The target is a JAB domain-containing protein from Paenibacillus.

Its sequence: MSLSLSYPNNEARTSITKAAYSMLLDYCGSILPNEACGVLAREKERHSIDIILPIRNIHPHPSDSFYFDPEEWTAACFSMEKNRQQLVGFFHSHPNTAAIPSNRDGEGFHFHSGFQYWIISLTDPSAPVVQPYRHQDGVFMPAQLVFA

The starting antibody Fv, numbered sequentially along each chain: VH: DVQLQESGPSLVKPSQTLSLTCSVTGDSSSFFFWSWIRKFPGNRLEYMGYVQDLGDSIYNPSLKSRISITRDTSKNQYYLDLNSVTTEDTATYYCANAPNEYWGQGTLVTVSA VL: DIVLTQSPATLSVTPGNSVSLSCRASQSVGEYLHWYQQKSHESPRLLIKYSNDLESGIPSRFRGRGRGTRFRLSINSVETEDFGMYFCQQLNKSPLTFGGGTKLEIK

This is the structural model for those sequences.
């Protein structure tokens, strides 16, 4: 048997509903020229991300960096608990750069290997590029986006 | 189960810094917020603030710049520092997660000359 | 700051009777209100989350309800272990605040 038998079903897949995906892109576009950021969640009985929780970006230089508003982050956590929603991961947008992690991404975050990190590139706002990542032991690993 | 336990001095002199430690045991992997709450004589509760893994700490404005809450993830501990204490800071101090499902036993701190 | 006003300050009841405790917020907190019990020499114990969600391990004789600015905690058929202090807490806006408490005591 050889590695040529491996299929794209390699556990590096993540799925989102079409409605949530549309909301994600609309929100990120509405924040231009600044970086948008927030939370990706799902209802506990579901498998796909179906909830987007925007968080205000309070970074002093918001066009190329992001930092969560701590009060909105707290409110998002309480809301997810109240509504029995599961935290899946986080997103932020790059208004002028590719959907690739930068040295400045997540400086206010201590990355955890259980969460996903999605980057949305808006270098072309009419054709956004969305790249999910998993973070494991200091490494961002691309994941395949699938629609539910 | 998760358990929280406060430790530190029971007597502090005015103008000094009150420093307390909360030790956390058990599986706290679902916690995002670690808080300090105090109960004054007369049963008034005050939420002092919390520290979080993701983002800045949030403090009660009534404590202004006197308060600092910090965390050491390697020791599974978090800390309260309250500067320039007065007798009005005499209270029972609790550590707790947020929302407050788990509470420490509380420690009485008296501020007296 | 959101002020939570609890009433009555003291409530005397014979075991077996039912009671209702009130918490009023100075502005809307939606359903972001918790209830705690604190007995003498113990730490607070969470009873009700988010206005009406009974915490695991809490007896079903406790019930919360309300939304916005007016909330109630009901205890059906009070038992001797229920006497103590009861506090509400809002989680809608920083700083998080507590009510002044209701003392439930034996009549």
């Amino acid at each position: 048997m050889s590695l040529s038998l491996s299929y794209p079903n390699n556990e590096a897949r993540t799925s989102i509903t079409k409605a949530a995906y549309s909301m994600l892109l609309d929100y990120c576009g509405s924040i231009l020229p600044n970086e948008a950021c927030g939370v990706l969640a799902r209802e506990k009985e579901r498998h796909s991300i179906d909830i987007i929780l925007p968080i205000r970006n309070i970074h002093p230089h918001p066009s190329d960096s992001f930092y969560f508003d701590p009060e909105e982050w707290t409110a998002a956590c309480f809301s997810m608990e109240k509504n029995r929603q599961q935290l899946v991961g986080f997103f932020h947008s790059h208004p002028n750069t590719a959907a690739i992690p930068s040295n400045r991404d997540g400086e206010g975050f201590h990355f955890h290997s259980g969460f996903q990190y999605w980057i949305i590139s808006l270098t072309d706002p009419s054709a956004p590029v969305v790249q999910p990542y998993r973070h494991q032991d200091g490494v961002f690993m691309p994941a395949q986006l699938v629609f539910a | 189960d998760v358990q929280l336990q406060e430790s530190g001095p029971s007597l502090v002199k005015p103008s000094q810094t009150l420093s307390l430690t909360c030790s956390v045991t058990g599986d706290s992997s679902s916690f995002f917020f670690w808080s300090w709450i105090r109960k004054f004589p007369g049963n008034r509760l005050e939420y002092m603030g919390y520290v979080q893994d993701l983002g800045d700490s949030i403090y009660n404005p009534s404590l202004k710049s006197r308060i600092s809450i910090t965390r050491d993830t390697s020791k599974n501990q978090y800390y309260l520092d309250l500067n320039s204490v007065t007798t009005e800071d005499t209270a029972t101090y609790y550590c707790a997660n947020a929302p407050n499902e788990y509470w420490g036993q509380g420690t009485l701190v008296t501020v007296s000359a | 700051d959101i002020v939570l006003t609890q009433s009555p300050a003291t409530l005397s009841v014979t075991p077996g009777n039912s009671v209702s405790l009130s918490c009023r917020a100075s502005q809307s907190v939606g359903e972001y209100l918790h209830w705690y019990q604190q007995k003498s020499h113990e730490s607070p114990r969470l009873l009700i989350k988010y206005s009406n969600d009974l915490e695991s391990g809490i007896p079903s004789r406790f019930r919360g309800r309300g939304r916005g600015t007016r909330f109630r905690l009901s205890i059906n058929s009070v038992e001797t272990e229920d006497f103590g202090m009861y506090f509400c807490q809002q989680l809608n806006k920083s700083p998080l605040t507590f009510g002044g408490g209701t003392k439930l005591e034996i009549k």

All structures and outcomes here are a model's predictions, plausible but untested by experiment.

We begin by mutating light tyrosine 50 to glutamine. This CDR-L2 tyrosine lies against target Glu81 and Lys82, and hydrogen-bonds to Glu81 and the Phe78 backbone. The result is a large predicted loss, so the starting design remains the incumbent. The model cannot place the variant reliably. Glutamine can also form hydrogen bonds, so the ring's shape and reach probably matter.

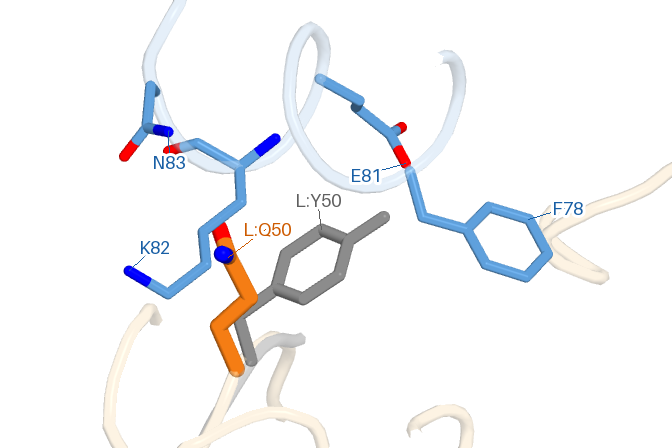
Light tyrosine 50 (gray) to glutamine (orange), laid onto the earlier pose beside target Phe78, Glu81 and Lys82 (blue). Dashes in these pictures mark polar contacts in a single prediction; only those that persist from model to model count as bonds in the text.

The next step takes heavy serine 28 to threonine, leucine 54 to glycine and glycine 55 to alanine, plus light leucine 91 to valine. Heavy Leu54 touches target Trp73, Phe90 and Phe109, light Leu91 touches target Phe78, and the others make little or no contact. This combination outperforms in silico and becomes the incumbent. Heavy Gly54 gives up most of that packing, but heavy Ala55 meets target Pro70 and Trp73, and heavy Gln52 gains a hydrogen bond to the Pro70 backbone. Light Val91 keeps target Phe78. CDR-H2 may sit better, though no single mutation can take the credit.

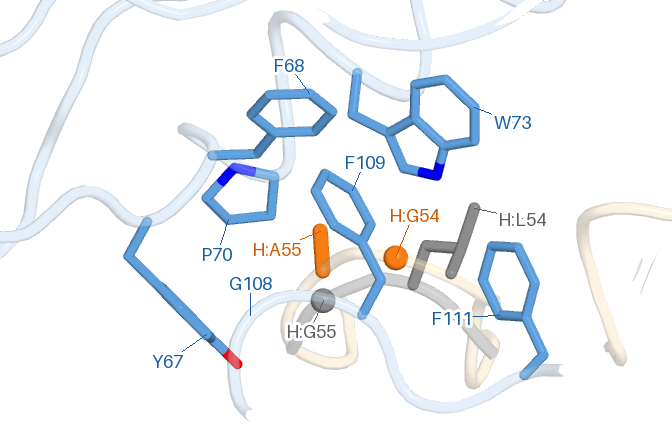
Heavy leucine 54 to glycine and glycine 55 to alanine, near target Phe68, Pro70 and Trp73.

From there we change heavy serine 30 to arginine, glycine 54 to phenylalanine and alanine 98 to valine. The serine has no stable contact, the glycine grazes target Phe68 and Trp73, and the alanine grazes target Phe78. We get a predicted gain and keep all three. Heavy Phe54 nestles among target Phe68, Trp73, Phe90, Phe109, His112 and Phe115, heavy Val98 rests on target Phe78, and heavy Arg30 finds no steady partner. Filling the aromatic pocket is a likely contributor, although it is not tested alone.

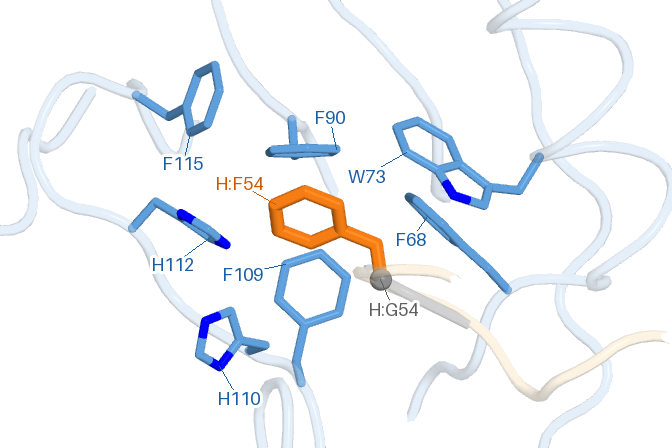
Heavy glycine 54 to phenylalanine, among target Phe68, Trp73, Phe90 and Phe109.

Now take heavy phenylalanine 33 to tyrosine, phenylalanine 54 to methionine and valine 98 to leucine, with light tyrosine 32 to tryptophan. In order, the old residues touch the target at Trp73, Thr74 and Cys77; the pocket; Phe78; and Phe78, Ser79 and Lys82. The variant underperforms badly in silico. Heavy Met54 misses target His112 and Phe115, and heavy Tyr33 misses target Thr74. Hydrogen bonds to target Pro70 and Trp73 and a salt bridge to Arg84 also vanish, suggesting a widely disturbed fit.

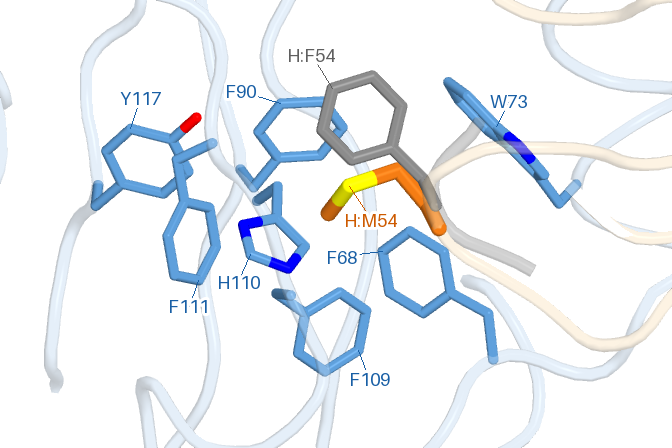
Heavy phenylalanine 54 to methionine, with target Phe68, Trp73, Phe90 and Phe109.

Back on the incumbent, we mutate light valine 91 to lysine, where CDR-L3 meets target Phe78. A large predicted loss follows. The antibody adopts another pose, with a backbone hydrogen bond between light Lys91 and target Arg56. Presumably a charge is costly to bury beside the phenyl ring.

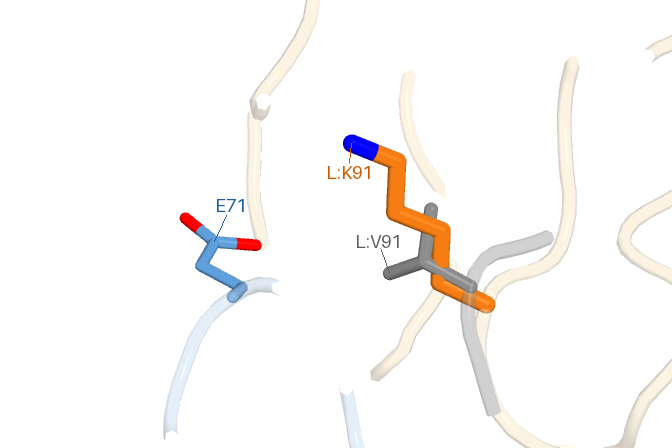
Light valine 91 to lysine near target Glu71, with the old binder laid onto the new pose.

Next come heavy glutamine 52 to tyrosine, phenylalanine 54 to leucine and aspartate 56 to serine, with light tyrosine 32 to leucine. The glutamine hydrogen-bonds to target Pro70 and Thr74, the phenylalanine fills the pocket, the aspartate bonds to target Tyr67, and the tyrosine covers target Phe78, Ser79 and Lys82. In silico, this set falls far behind the incumbent. No dependable pose emerges, so contacts cannot tell us why.

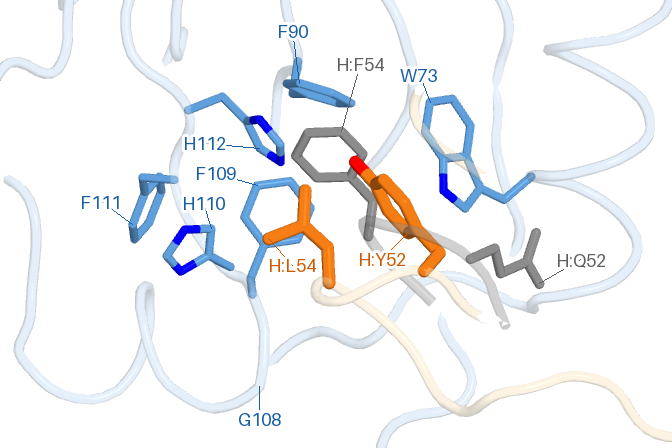
Heavy phenylalanine 54 to leucine and glutamine 52 to tyrosine, near target Trp73, Phe90 and Phe109.

Consider heavy phenylalanine 33 to isoleucine. This CDR-H1 ring leans on target Trp73, Thr74 and Cys77 along a helix. The mutation brings a predicted gain and joins the incumbent. Isoleucine retains target Thr74 and Cys77 and adds nothing, so contacts alone don't explain it. Perhaps a smaller hydrophobic side chain fits the helix more comfortably.

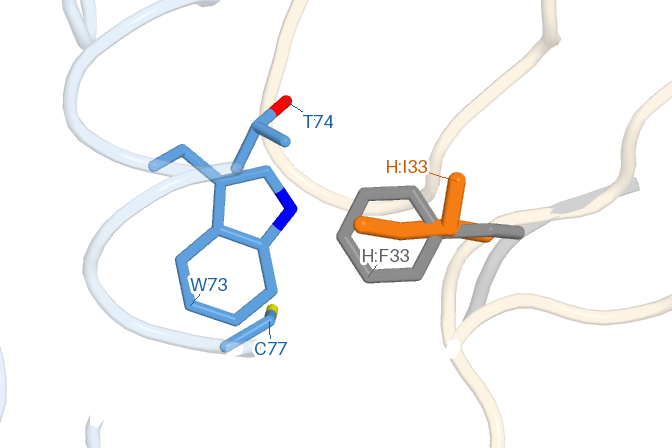
Heavy phenylalanine 33 to isoleucine, beside target Trp73, Thr74 and Cys77.

We then change heavy glutamine 52 to isoleucine. The glutamine lies on target Trp73 while hydrogen-bonding to Thr74 and the Pro70 backbone. This one underperforms in silico. Isoleucine touches target Pro70 and Trp73 but makes neither bond, and packing apparently cannot compensate.

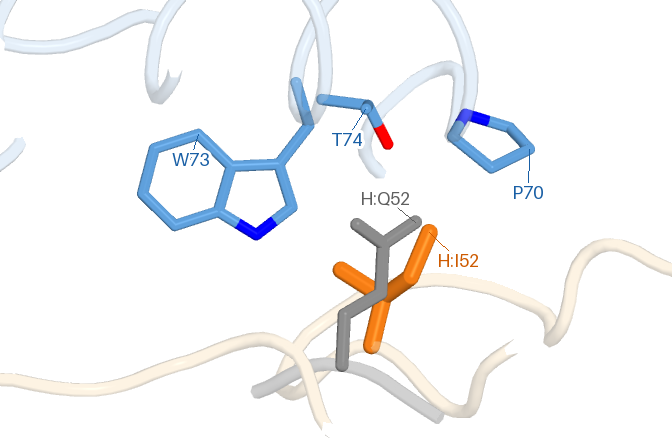
Heavy glutamine 52 to isoleucine, with target Pro70, Trp73 and Thr74.

Another step combines heavy isoleucine 33 to valine, phenylalanine 54 to tyrosine and glutamate 101 to tyrosine with light tyrosine 50 to alanine. The heavy residues sit, respectively, on target Thr74 and Cys77, in the pocket, and near the like-charged target Glu81. Light Tyr50 holds target Phe78, Glu81 and Lys82. The predicted loss is large. Heavy Tyr54 hydrogen-bonds to the target's His110 backbone and heavy Tyr101 to its Glu81, but heavy Val33 lets go of target Thr74. Light Ala50 has no lasting contact, and light Lys49 loses its salt bridge to target Glu81. Given our first step, removing light Tyr50 is a reasonable suspect.

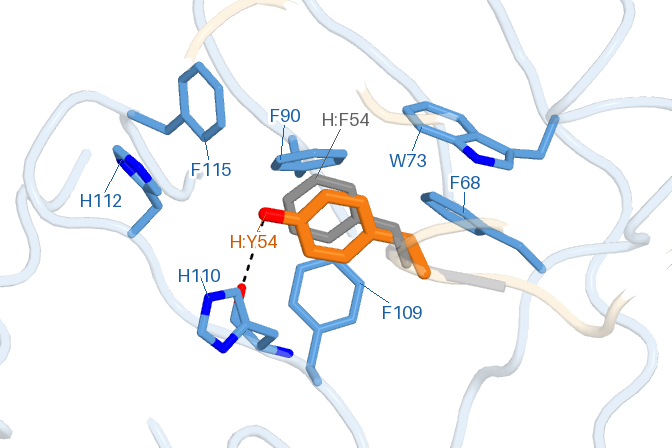
Heavy phenylalanine 54 to tyrosine, among target Trp73, Phe90, Phe109 and His110.

Now we try heavy phenylalanine 32 to tyrosine, aspartate 53 to tyrosine and alanine 55 to leucine. The phenylalanine contacts target Trp73, Leu87 and Phe115, the aspartate has a backbone hydrogen bond with Trp73, and the alanine touches target Pro70 and Trp73. Together they underperform severely in silico. Heavy Tyr53 bonds to target His112 and heavy Leu55 reaches target Phe68 and Phe109. But heavy Tyr32 leaves target Trp73, and heavy Gln52 loses its bond to target Pro70. The added bulk may shift these loops along the helix.

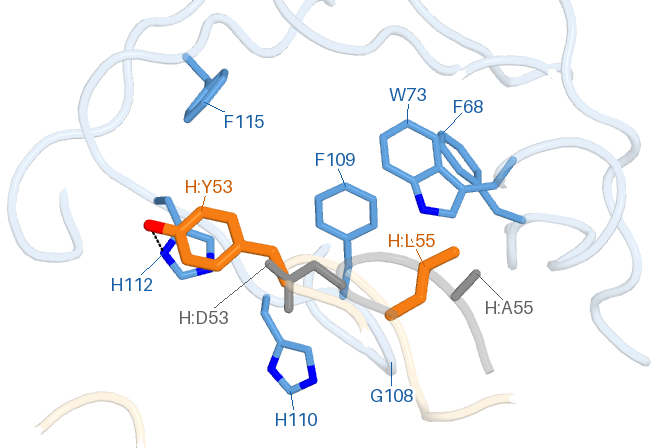
Heavy alanine 55 to leucine and aspartate 53 to tyrosine, near target Trp73, Phe109 and His112.

What about heavy glutamine 52 to methionine, replacing the amide that bonds to target Pro70 and Thr74? The answer is a predicted loss. Methionine rests against target Pro70 and Trp73 without either bond, which suggests that similar length is not enough.

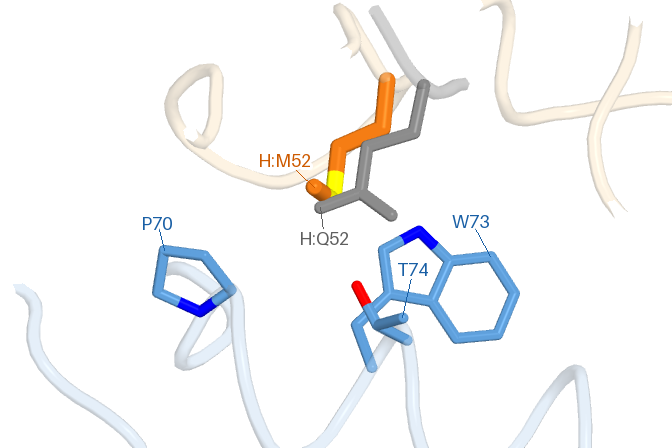
Heavy glutamine 52 to methionine, beside target Pro70, Trp73 and Thr74.

Mutating heavy glutamine 52 to threonine exchanges that same bridging amide for a hydroxyl. It also underperforms in silico. Threonine hydrogen-bonds to target Trp73 instead, and is probably too short to span Pro70 and Thr74.

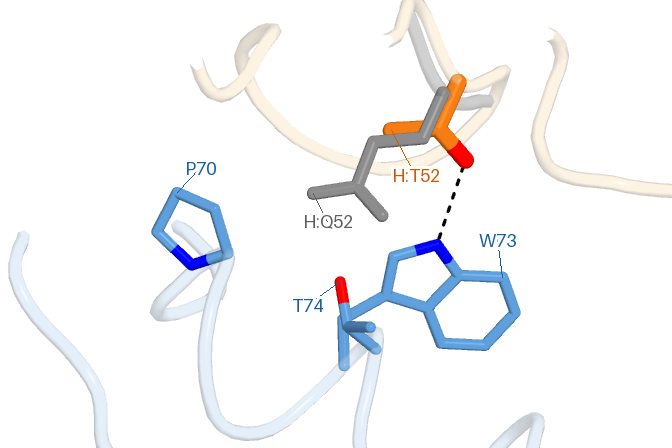
Heavy glutamine 52 to threonine, near target Pro70, Trp73 and Thr74.

Nearby, we take heavy tyrosine 50 to arginine. The tyrosine touches target Thr74 and hydrogen-bonds to it. The prediction is essentially a tie, and the incumbent stays. Arginine preserves both interactions and adds a salt bridge to target Glu71, whose benefit may be offset by the cost of stripping water from the charges.

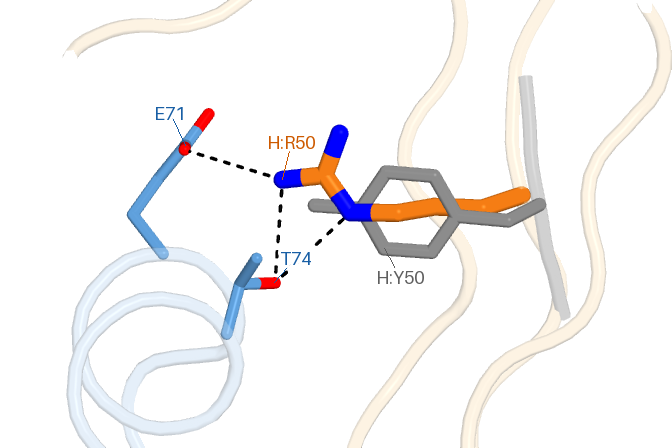
Heavy tyrosine 50 to arginine, with target Glu71 and Thr74.

In CDR-H3, heavy valine 98 to methionine alters a contact with target Phe78. The computed outcome is about level, so valine remains. Methionine meets the same ring, suggesting some latitude in hydrophobic shape here.

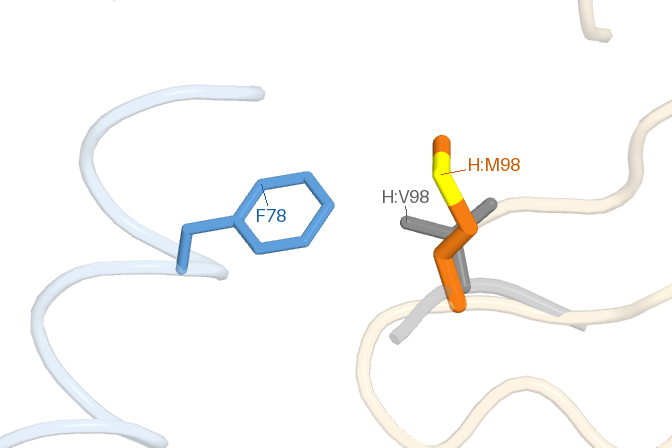
Heavy valine 98 to methionine, beside target Phe78.

We next combine heavy glutamine 52 to serine and glutamate 101 to aspartate with light leucine 96 to phenylalanine. The originals respectively bridge target Pro70 and Thr74, sit near Glu81, and touch Phe78. This gives a predicted loss. Light Phe96 adds target Thr74, heavy Asp101 still faces a like charge, and heavy Ser52 bonds to target Trp73. As with threonine, the missing bridge may be responsible.

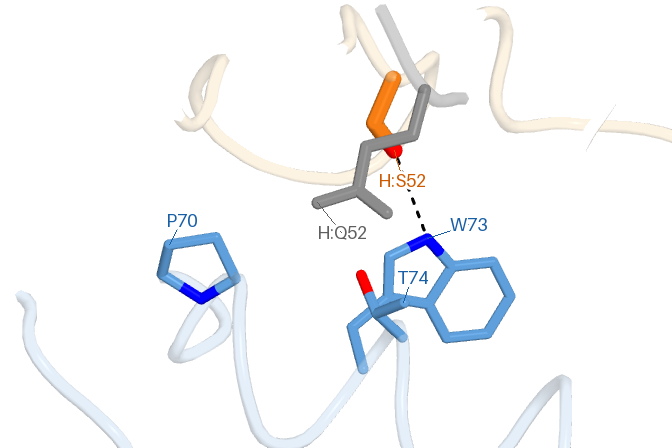
Heavy glutamine 52 to serine, with target Pro70, Trp73 and Thr74.

Then come heavy glutamate 101 to threonine, light tyrosine 32 to lysine and light serine 94 to glycine. The glutamate neighbors target Glu81, the tyrosine covers target Phe78 and Lys82, and the serine brushes target Glu71. The variant greatly underperforms in silico. In an altered pose, heavy Thr101 touches target Phe78, while neither new light residue keeps a steady contact. Putting lysine beside target Lys82 could trade packing for repulsion.

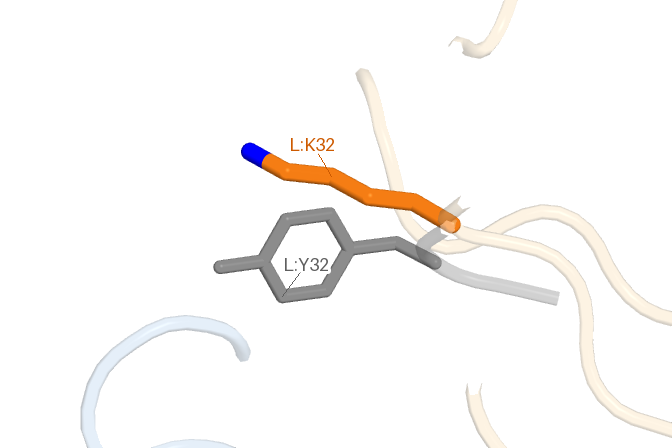
Light tyrosine 32 to lysine, with the old binder laid onto the new pose.

Now change heavy serine 29 to arginine, phenylalanine 32 to leucine, glutamine 52 to proline and phenylalanine 54 to methionine. The serine has no regular partner, both rings touch target Trp73 and Phe115, and the glutamine supplies its bridge. We see a large predicted loss. Heavy Leu32 drops target Leu87, heavy Met54 trades target Phe115 for Tyr117, and heavy Pro52 merely rests on target Trp73. Lost hydrogen bonds and reduced aromatic packing plausibly both contribute.

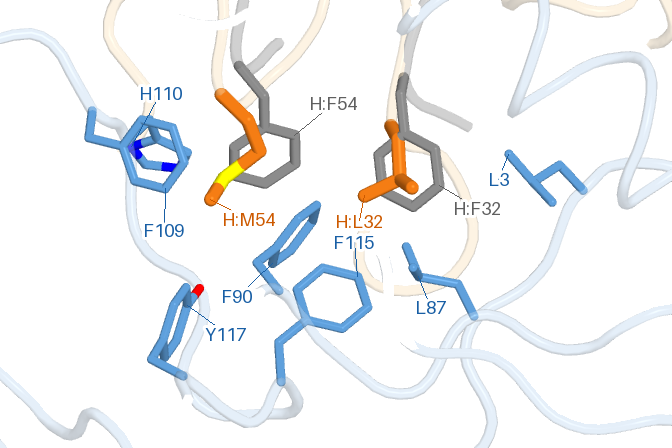
Heavy phenylalanine 54 to methionine and phenylalanine 32 to leucine, near target Leu87, Phe90, Phe115 and Tyr117.

The best design is therefore the incumbent carrying heavy Thr28, Arg30, Ile33, Phe54, Ala55 and Val98, with light Val91. It far outperforms the start in silico, and its interface is confidently modelled.

Its sequence: VH: DVQLQESGPSLVKPSQTLSLTCSVTGDTSRFFIWSWIRKFPGNRLEYMGYVQDFADSIYNPSLKSRISITRDTSKNQYYLDLNSVTTEDTATYYCANVPNEYWGQGTLVTVSA VL: DIVLTQSPATLSVTPGNSVSLSCRASQSVGEYLHWYQQKSHESPRLLIKYSNDLESGIPSRFRGRGRGTRFRLSINSVETEDFGMYFCQQVNKSPLTFGGGTKLEIK

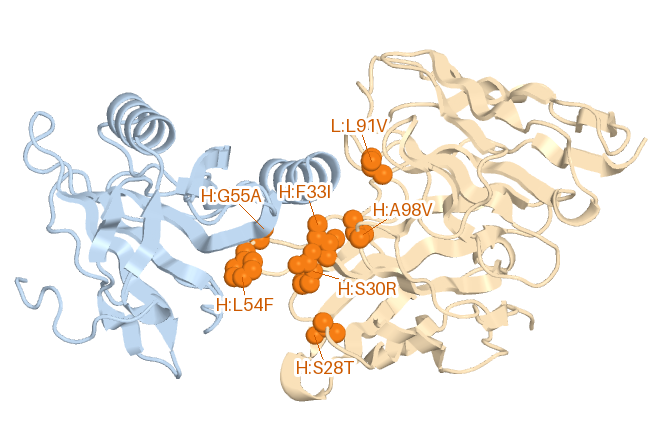
The final complex, with the target pale blue, the binder pale orange and side chains that differ from the start as orange spheres.

So what does this target want? The predictions favor phenylalanine at heavy 54, in the pocket of target Phe68, Trp73, Phe90, Phe109 and Phe115, flanked by heavy Phe32 and a small heavy Ala55, although that evidence comes from combined mutations. Single mutations support isoleucine over phenylalanine at heavy 33, glutamine at heavy 52 to bridge target Pro70 and Thr74, and tyrosine at light 50 against target Phe78, Glu81 and Lys82.

Around target Phe78, the model favors hydrophobic or aromatic side chains at heavy 98 and light 32, 91 and 96, with nearby salt bridges from light Glu31 and Lys49 to target Lys82 and Glu81. It tolerates arginine at heavy 50 and methionine at heavy 98. It argues against putting charge at light 91, removing the light chain's contacting tyrosines, crowding CDR-H2, or giving up the heavy Gln52 hydrogen bonds for extra packing.